Q: How does a nanobody fit a site where aromatic rings, charged side chains and backbone groups lie side by side? It has to cover the greasy surfaces without leaving polar groups buried and unpaired. The target here is a DUF985 domain-containing protein from Collimonas.

Target sequence: MYTPARLIQHLSAYLEELEQLIAAGAGGLPAEALNIKHYLETLHALPAQQRLTAAHIRHGLALETHPEGGFYREFIRNQAYTVIFYLLPEQAISSWHSLQDTEERFKLISGDSLVIPKITADGIWKSAEAVTDDNDVVIEKNAAGFGDWFGAYPSGEYGLVTCECRGPFEFAKFKIAGQEDVGAFRRHNLEHAQLIDRLTPKNC

Starting nanobody: EVQLVESGGGLVQPGRSLTLSCAASGFSSNLGVVGWYRQAPGKQRELVAAIAPPRIYYADSVKGRFTISRDNAKNSIYLQMNSLRPEDTALYYCAAKEYGSNELYWGQGTQVTVSS

Backbone model:
Amino acid sequence: MYTPARLIQHLSAYLEELEQLIAAGAGGLPAEALNIKHYLETLHALPAQQRLTAAHIRHGLALETHPEGGFYREFIRNQAYTVIFYLLPEQAISSWHSLQDTEERFKLISGDSLVIPKITADGIWKSAEAVTDDNDVVIEKNAAGFGDWFGAYPSGEYGLVTCECRGPFEFAKFKIAGQEDVGAFRRHNLEHAQLIDRLTPKNC
Amino acid sequence: EVQLVESGGGLVQPGRSLTLSCAASGFSSNLGVVGWYRQAPGKQRELVAAIAPPRIYYADSVKGRFTISRDNAKNSIYLQMNSLRPEDTALYYCAAKEYGSNELYWGQGTQVTVSS
Repeated sequence: MYTPARLIQHLSAYLEELEQLIAAGAGGLPAEALNIKHYLETLHALPAQQRLTAAHIRHGLALETHPEGGFYREFIRNQAYTVIFYLLPEQAISSWHSLQDTEERFKLISGDSLVIPKITADGIWKSAEAVTDDNDVVIEKNAAGFGDWFGAYPSGEYGLVTCECRGPFEFAKFKIAGQEDVGAFRRHNLEHAQLIDRLTPKNC
Repeated sequence: EVQLVESGGGLVQPGRSLTLSCAASGFSSNLGVVGWYRQAPGKQRELVAAIAPPRIYYADSVKGRFTISRDNAKNSIYLQMNSLRPEDTALYYCAAKEYGSNELYWGQGTQVTVSS
């Protein structure tokens, strides 16, 4: 869960993927491959029982601070998909948002599970799945437009996931919930009101 | 009336820095998604950077050199451009959406020219 070996395994697989993209001229940045390679060298030098902290990972992967909380870095982008590192420490959340014509896959690579609550496009509670070592969480593409509303929070001290979007992320294909949306979420799903409020954008 | 007004463009030498600003006014709520686009002569407008929670996006060509930020109290959006190159020469546009809206608003643009 917190060991270097687990994170090394995932980062090594992504480095190989990124290097293949670079070699094929199909997207991918040498700077991102070098960043991952440098952190892998650091991880390999650690004791096998070393407990990785959120701070160690944030620094090692050069994750950027997000204004609404958490840390991220996009490391793969091409015409078909994008992949980011996404780190949520204990008090950070991802607010309710939705993607148009885009599938997003959450894969746990270090730390605790992230919980991914989903509400249908029509405002009805759907599920709250945990991203685990054996279970990716997928936000399905909606052929008719914007898909499920979803957010995220860590189940423990921190969660580090990759988020893969198929179609690549685009400004025009993203929306974040406003007060009218959240109001409807609450009215339709009274038993989930506290969680809905927790993931409501602070500035809406 | 909703407005986005860019400033801070100009002529600079390669390797120098500029900060672009975008002042937002007339919006009924805070901006949920903000970004910068650019358009070079004869080319299509391209997304340069965006804050789209939980993501901050950067185009590959500017990653590590440009930084987008915002100040909600001043209702302002910024683009810090470091290590400027001639290929960064373009008209830079601020763009935004309000929370709960899919309507995209544009500024009129500010010119950045990088040449010796």

A: We can compare variants one at a time, each built on the current lead, meaning the best design so far. All structures and outcomes here are computed, and none has been checked by experiment.

Q: What does G35N do in the binder's CDR1?

A: It brings a large predicted loss. G35 only grazes target F171, and the asparagine variant has no reliable pose to inspect. There may be too little room for a side chain here, but that is an inference.

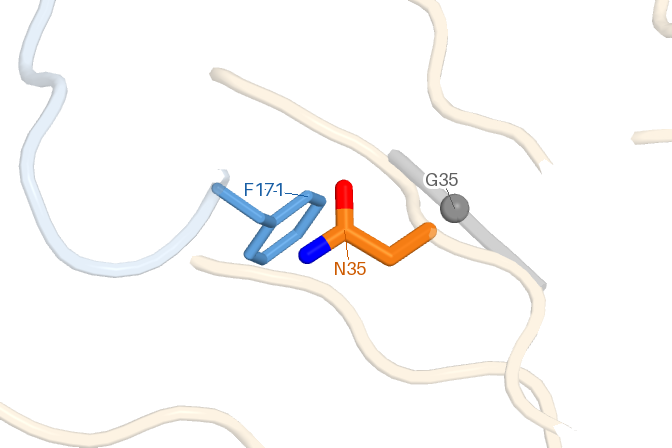
G35N is overlaid on the earlier design's pose near target F171, with the old residue gray, the new one orange and the target blue. The close-ups each come from a single predicted structure, whose polar contacts are dashed; the text goes by what most predictions agree on, which may be fewer bonds.

Q: And N30S, in the same loop?

A: This variant ranks worse than the start. N30 rests against target N203 and hydrogen-bonds to its backbone. Serine is shorter and still polar, but the variant cannot be placed with confidence, so the cause stays open.

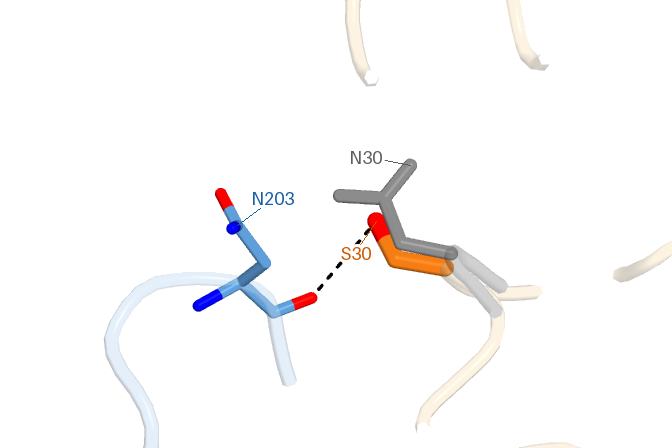
N30S is shown beside target N203.

Q: What about P53G, in CDR2?

A: That is a large predicted gain, and it becomes the current lead. Proline lies against target H66, E68, F174 and I176, whereas glycine makes a backbone hydrogen bond to H66. Elsewhere, binder V33 reaches target I176, and binder L47 and A50 reach target F169. Removing the proline ring frees a backbone NH and loosens the loop, which may let the binder settle more closely.

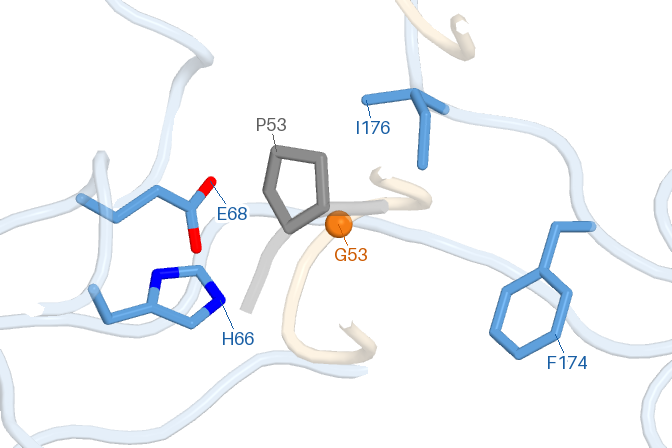
P53G is shown among target H66, E68, F174 and I176.

Q: With G53 in place, how does Y57D in CDR2 fare?

A: It ranks worse. Tyrosine lies against target F169. Aspartate instead touches target F171 and forms a salt bridge with R77, but sits near the like charge of E74. The contacts just gained by binder V33, L47 and A50 disappear, so the new ion pair apparently cannot repay the lost packing.

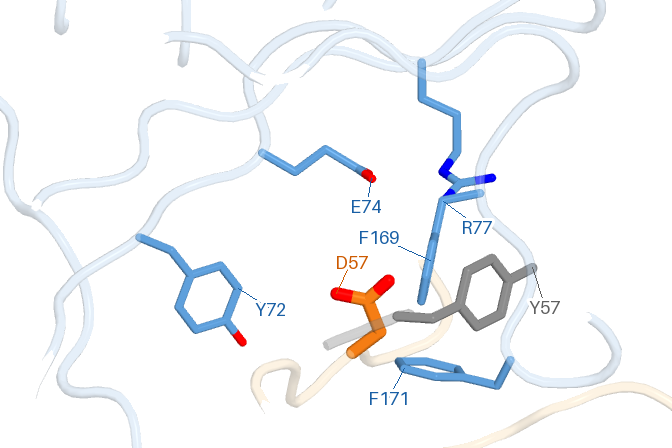
Y57D is shown with target Y72, E74, R77, F169 and F171.

Q: What happens with V34T, in CDR1?

A: The result is a predicted loss. Valine and the similarly shaped but polar threonine both scarcely reach target F171. Further away, binder R55 trades its salt bridge with target E104 for a hydrogen bond to T82, and binder R70 pairs with target E68. The effect is probably indirect.

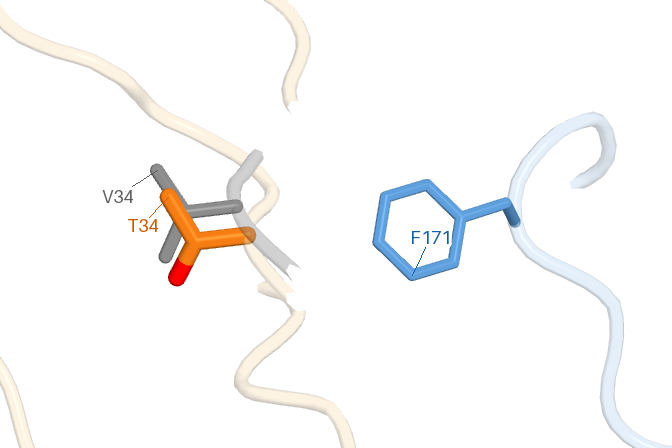
V34T is shown near target F171.

Q: And Y99A, in CDR3?

A: It ranks far worse. The tyrosine spreads across target I176, A177, P201, N203 and C204, and with alanine no dependable pose emerges. A methyl group presumably cannot cover the surface that the ring does.

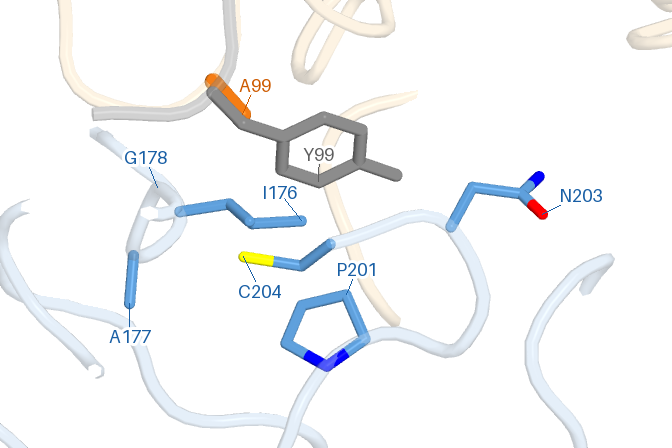
Y99A is shown with target I176, A177, G178, P201, N203 and C204.

Q: How does R55K compare, in CDR2?

A: It gives a predicted loss despite keeping the charge. Arginine contacts target I84 and F174 and forms a salt bridge with E104. Lysine hydrogen-bonds to target T82 and touches C165, F169 and F174, but lacks that bridge. Arginine's longer reach and broad guanidinium group may suit this pocket better.

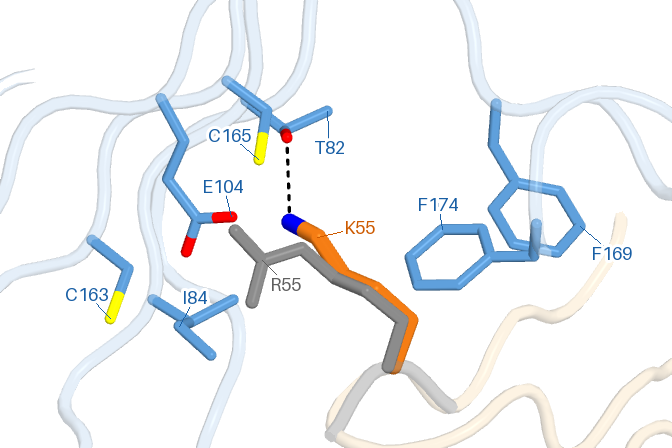
R55K is shown among target T82, I84, E104, C165, F169 and F174.

Q: What does V34L do in CDR1?

A: It ranks far worse. Leucine, like valine, only brushes target F171. Binder L47 and A50 lose target F169, and binder R55 loses target F174, although new contacts form with target H66 and R77. This position usually faces the nanobody's core, so changing it may shift the binding surface.

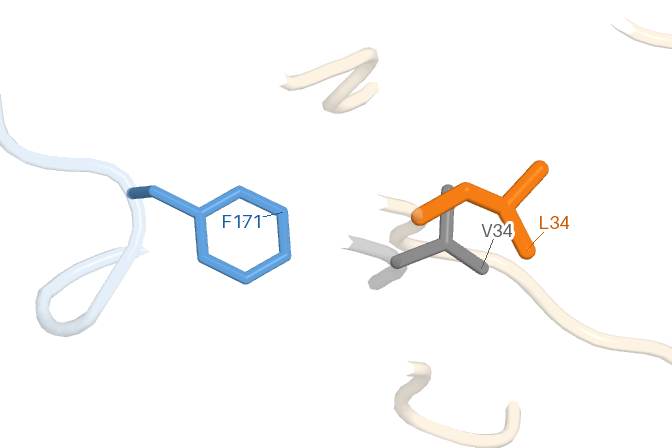
V34L is shown near target F171.

Q: And A50W, in CDR2?

A: A large predicted loss follows. Tryptophan meets the same target rings as alanine, F169 and F171. Contacts appear with target Y72, L29 and E32, but binder V33, L47 and I51 lose target I176, F169 and P67, respectively. The bulky indole seems to push its neighbours away from their partners.

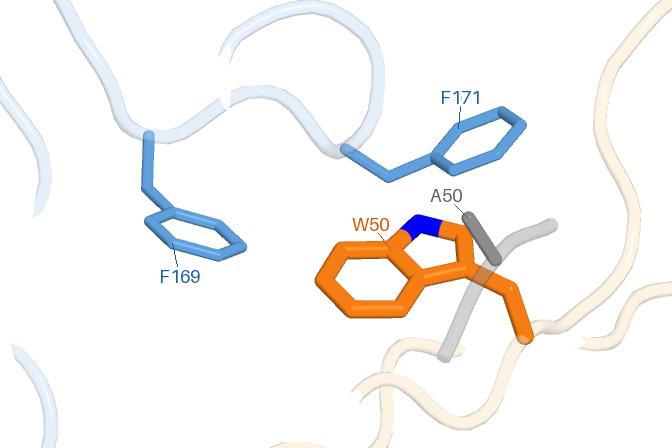
A50W is shown with target F169 and F171.

Q: What comes of N30G, in CDR1?

A: It ranks better, making N30G+P53G the current lead. Glycine gives up asparagine's hydrogen bond and nearly all its contact with target N203, and binder I56 loses target P67. In exchange, binder R55 hydrogen-bonds to target T82, binder Y57 meets target R77, and binder K63 forms a salt bridge with target E32. Since serine ranks worse here, glycine's backbone freedom is a likelier explanation than simply shortening the side chain.

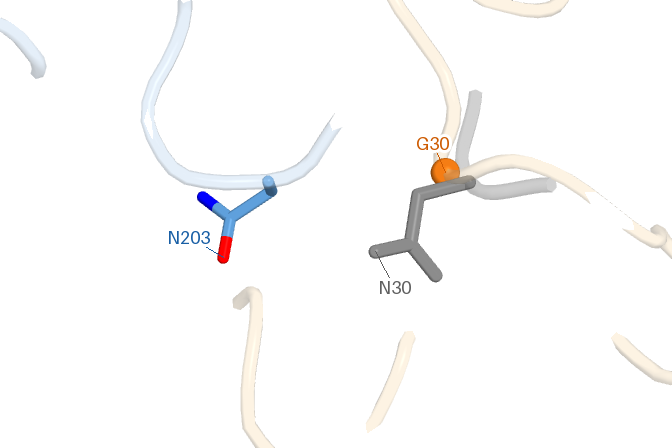
N30G is shown beside target N203.

Q: On that background, what does R55W do in CDR2?

A: It produces a large predicted loss. Arginine now lies along target I84, C165, F169 and F174, hydrogen-bonds to T82 and the C163 backbone, and pairs with E104. Tryptophan touches much of the same pocket but makes none of those polar bonds, and binder L47 and A50 lose target F169. Filling the space appears insufficient.

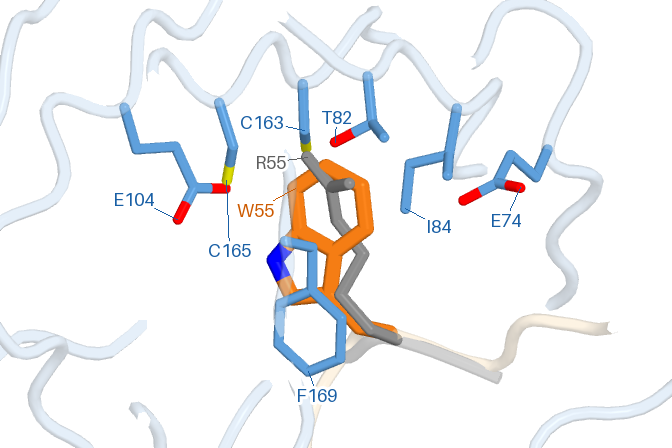
R55W is shown among target T82, I84, E104, C163, C165 and F169.

Q: And R55N?

A: This variant ranks far worse, and its placement is too uncertain to describe contacts. Asparagine is short and neutral, so it probably cannot reproduce arginine's links to target E104, T82 and C163.

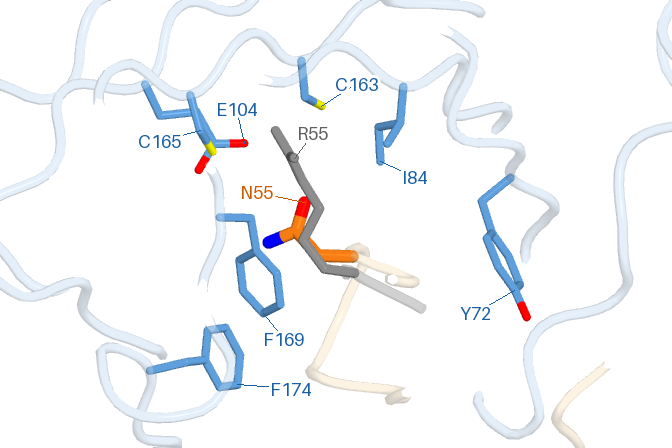
R55N is shown with target Y72, I84, E104, C163, C165, F169 and F174.

Q: What about R55Y?

A: Again the predicted loss is large. Tyrosine keeps contact with target I84, F169 and F174 and adds a backbone hydrogen bond to H66, but offers E104 a neutral hydrogen bond in place of the salt bridge. Binder V33, L47 and A50 also lose some packing. Together, the substitutions here suggest that both charge and shape matter.

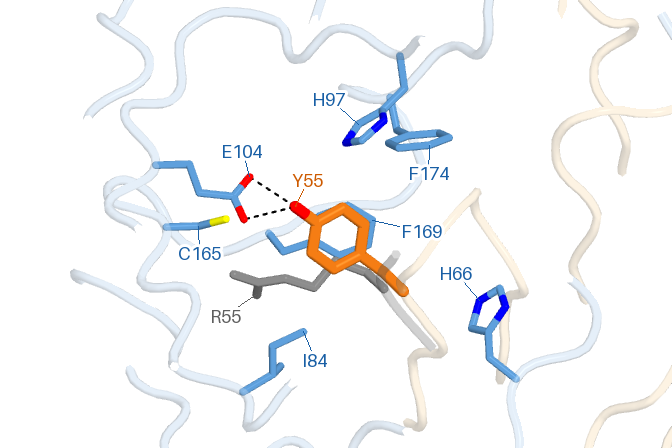
R55Y is shown among target H66, I84, E104, F169 and F174.

Q: How does Y57R fare, also in CDR2?

A: It ranks far worse. Tyrosine rests on target R77 and F169. Arginine gains a salt bridge with target E170, but leaves F169 and puts its positive charge against R77. Binder L47 also loses both target F169 and F171. Since either charge at binder position 57 loses ground, a neutral ring seems the better match.

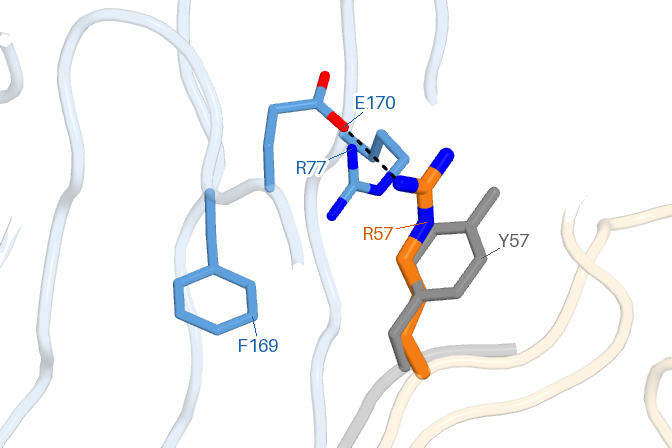
Y57R is shown with target R77, F169 and E170.

Q: And K97Q, in CDR3?

A: That substitution is a large predicted loss. Lysine hydrogen-bonds to the backbone of target F171, A172 and F174 while lying against F171. Glutamine keeps only the F171 interactions, and binder K63 loses its salt bridge with target E32. Other binder residues pick up contacts with target F171 and A172, but these apparently cannot replace an ammonium group set among backbone carbonyls.

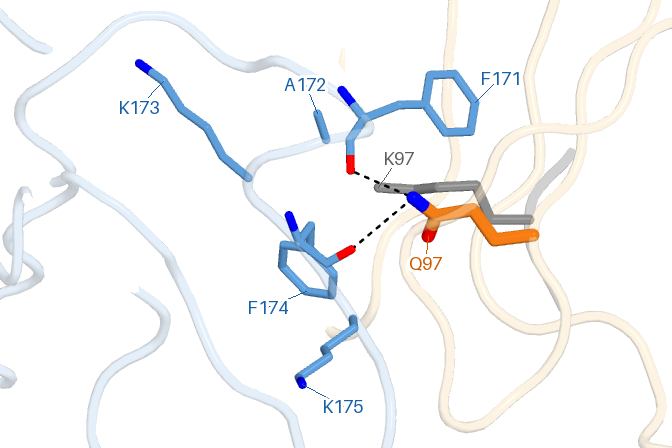
K97Q is shown with target F171, A172, K173, F174 and K175.

Q: Which design ranks best overall?

A: N30G+P53G, which ranks far better than the start. Its modelled interface carries moderate confidence.

Its sequence is: EVQLVESGGGLVQPGRSLTLSCAASGFSSGLGVVGWYRQAPGKQRELVAAIAGPRIYYADSVKGRFTISRDNAKNSIYLQMNSLRPEDTALYYCAAKEYGSNELYWGQGTQVTVSS

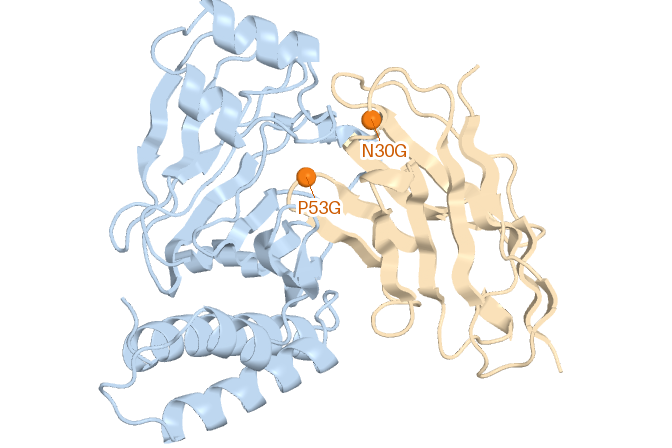
The whole complex shows the target in pale blue and the binder in pale orange, with orange spheres marking N30G and P53G.

Q: So what does this target want from a binder?

A: The predictions favor close hydrophobic packing around target F169, F171 and F174, supplied by binder V33, L47, A50 and A52. They favor arginine at binder position 55, pairing with target E104, and lysine at binder position 97, bonding to the target backbone. Tyrosine suits binder position 57, against target R77 and F169, and binder position 99, across target I176 and the C-terminal loop.

Within the binder, they also favor glycine at 30 and 53, probably for flexibility, and keeping V34 and G35. They disfavor bulk at 50, either charge at 57, removing the ring at 99, and neutral replacements at 55 or 97. A new salt bridge is not expected to help if it costs the packing around the target's phenylalanines.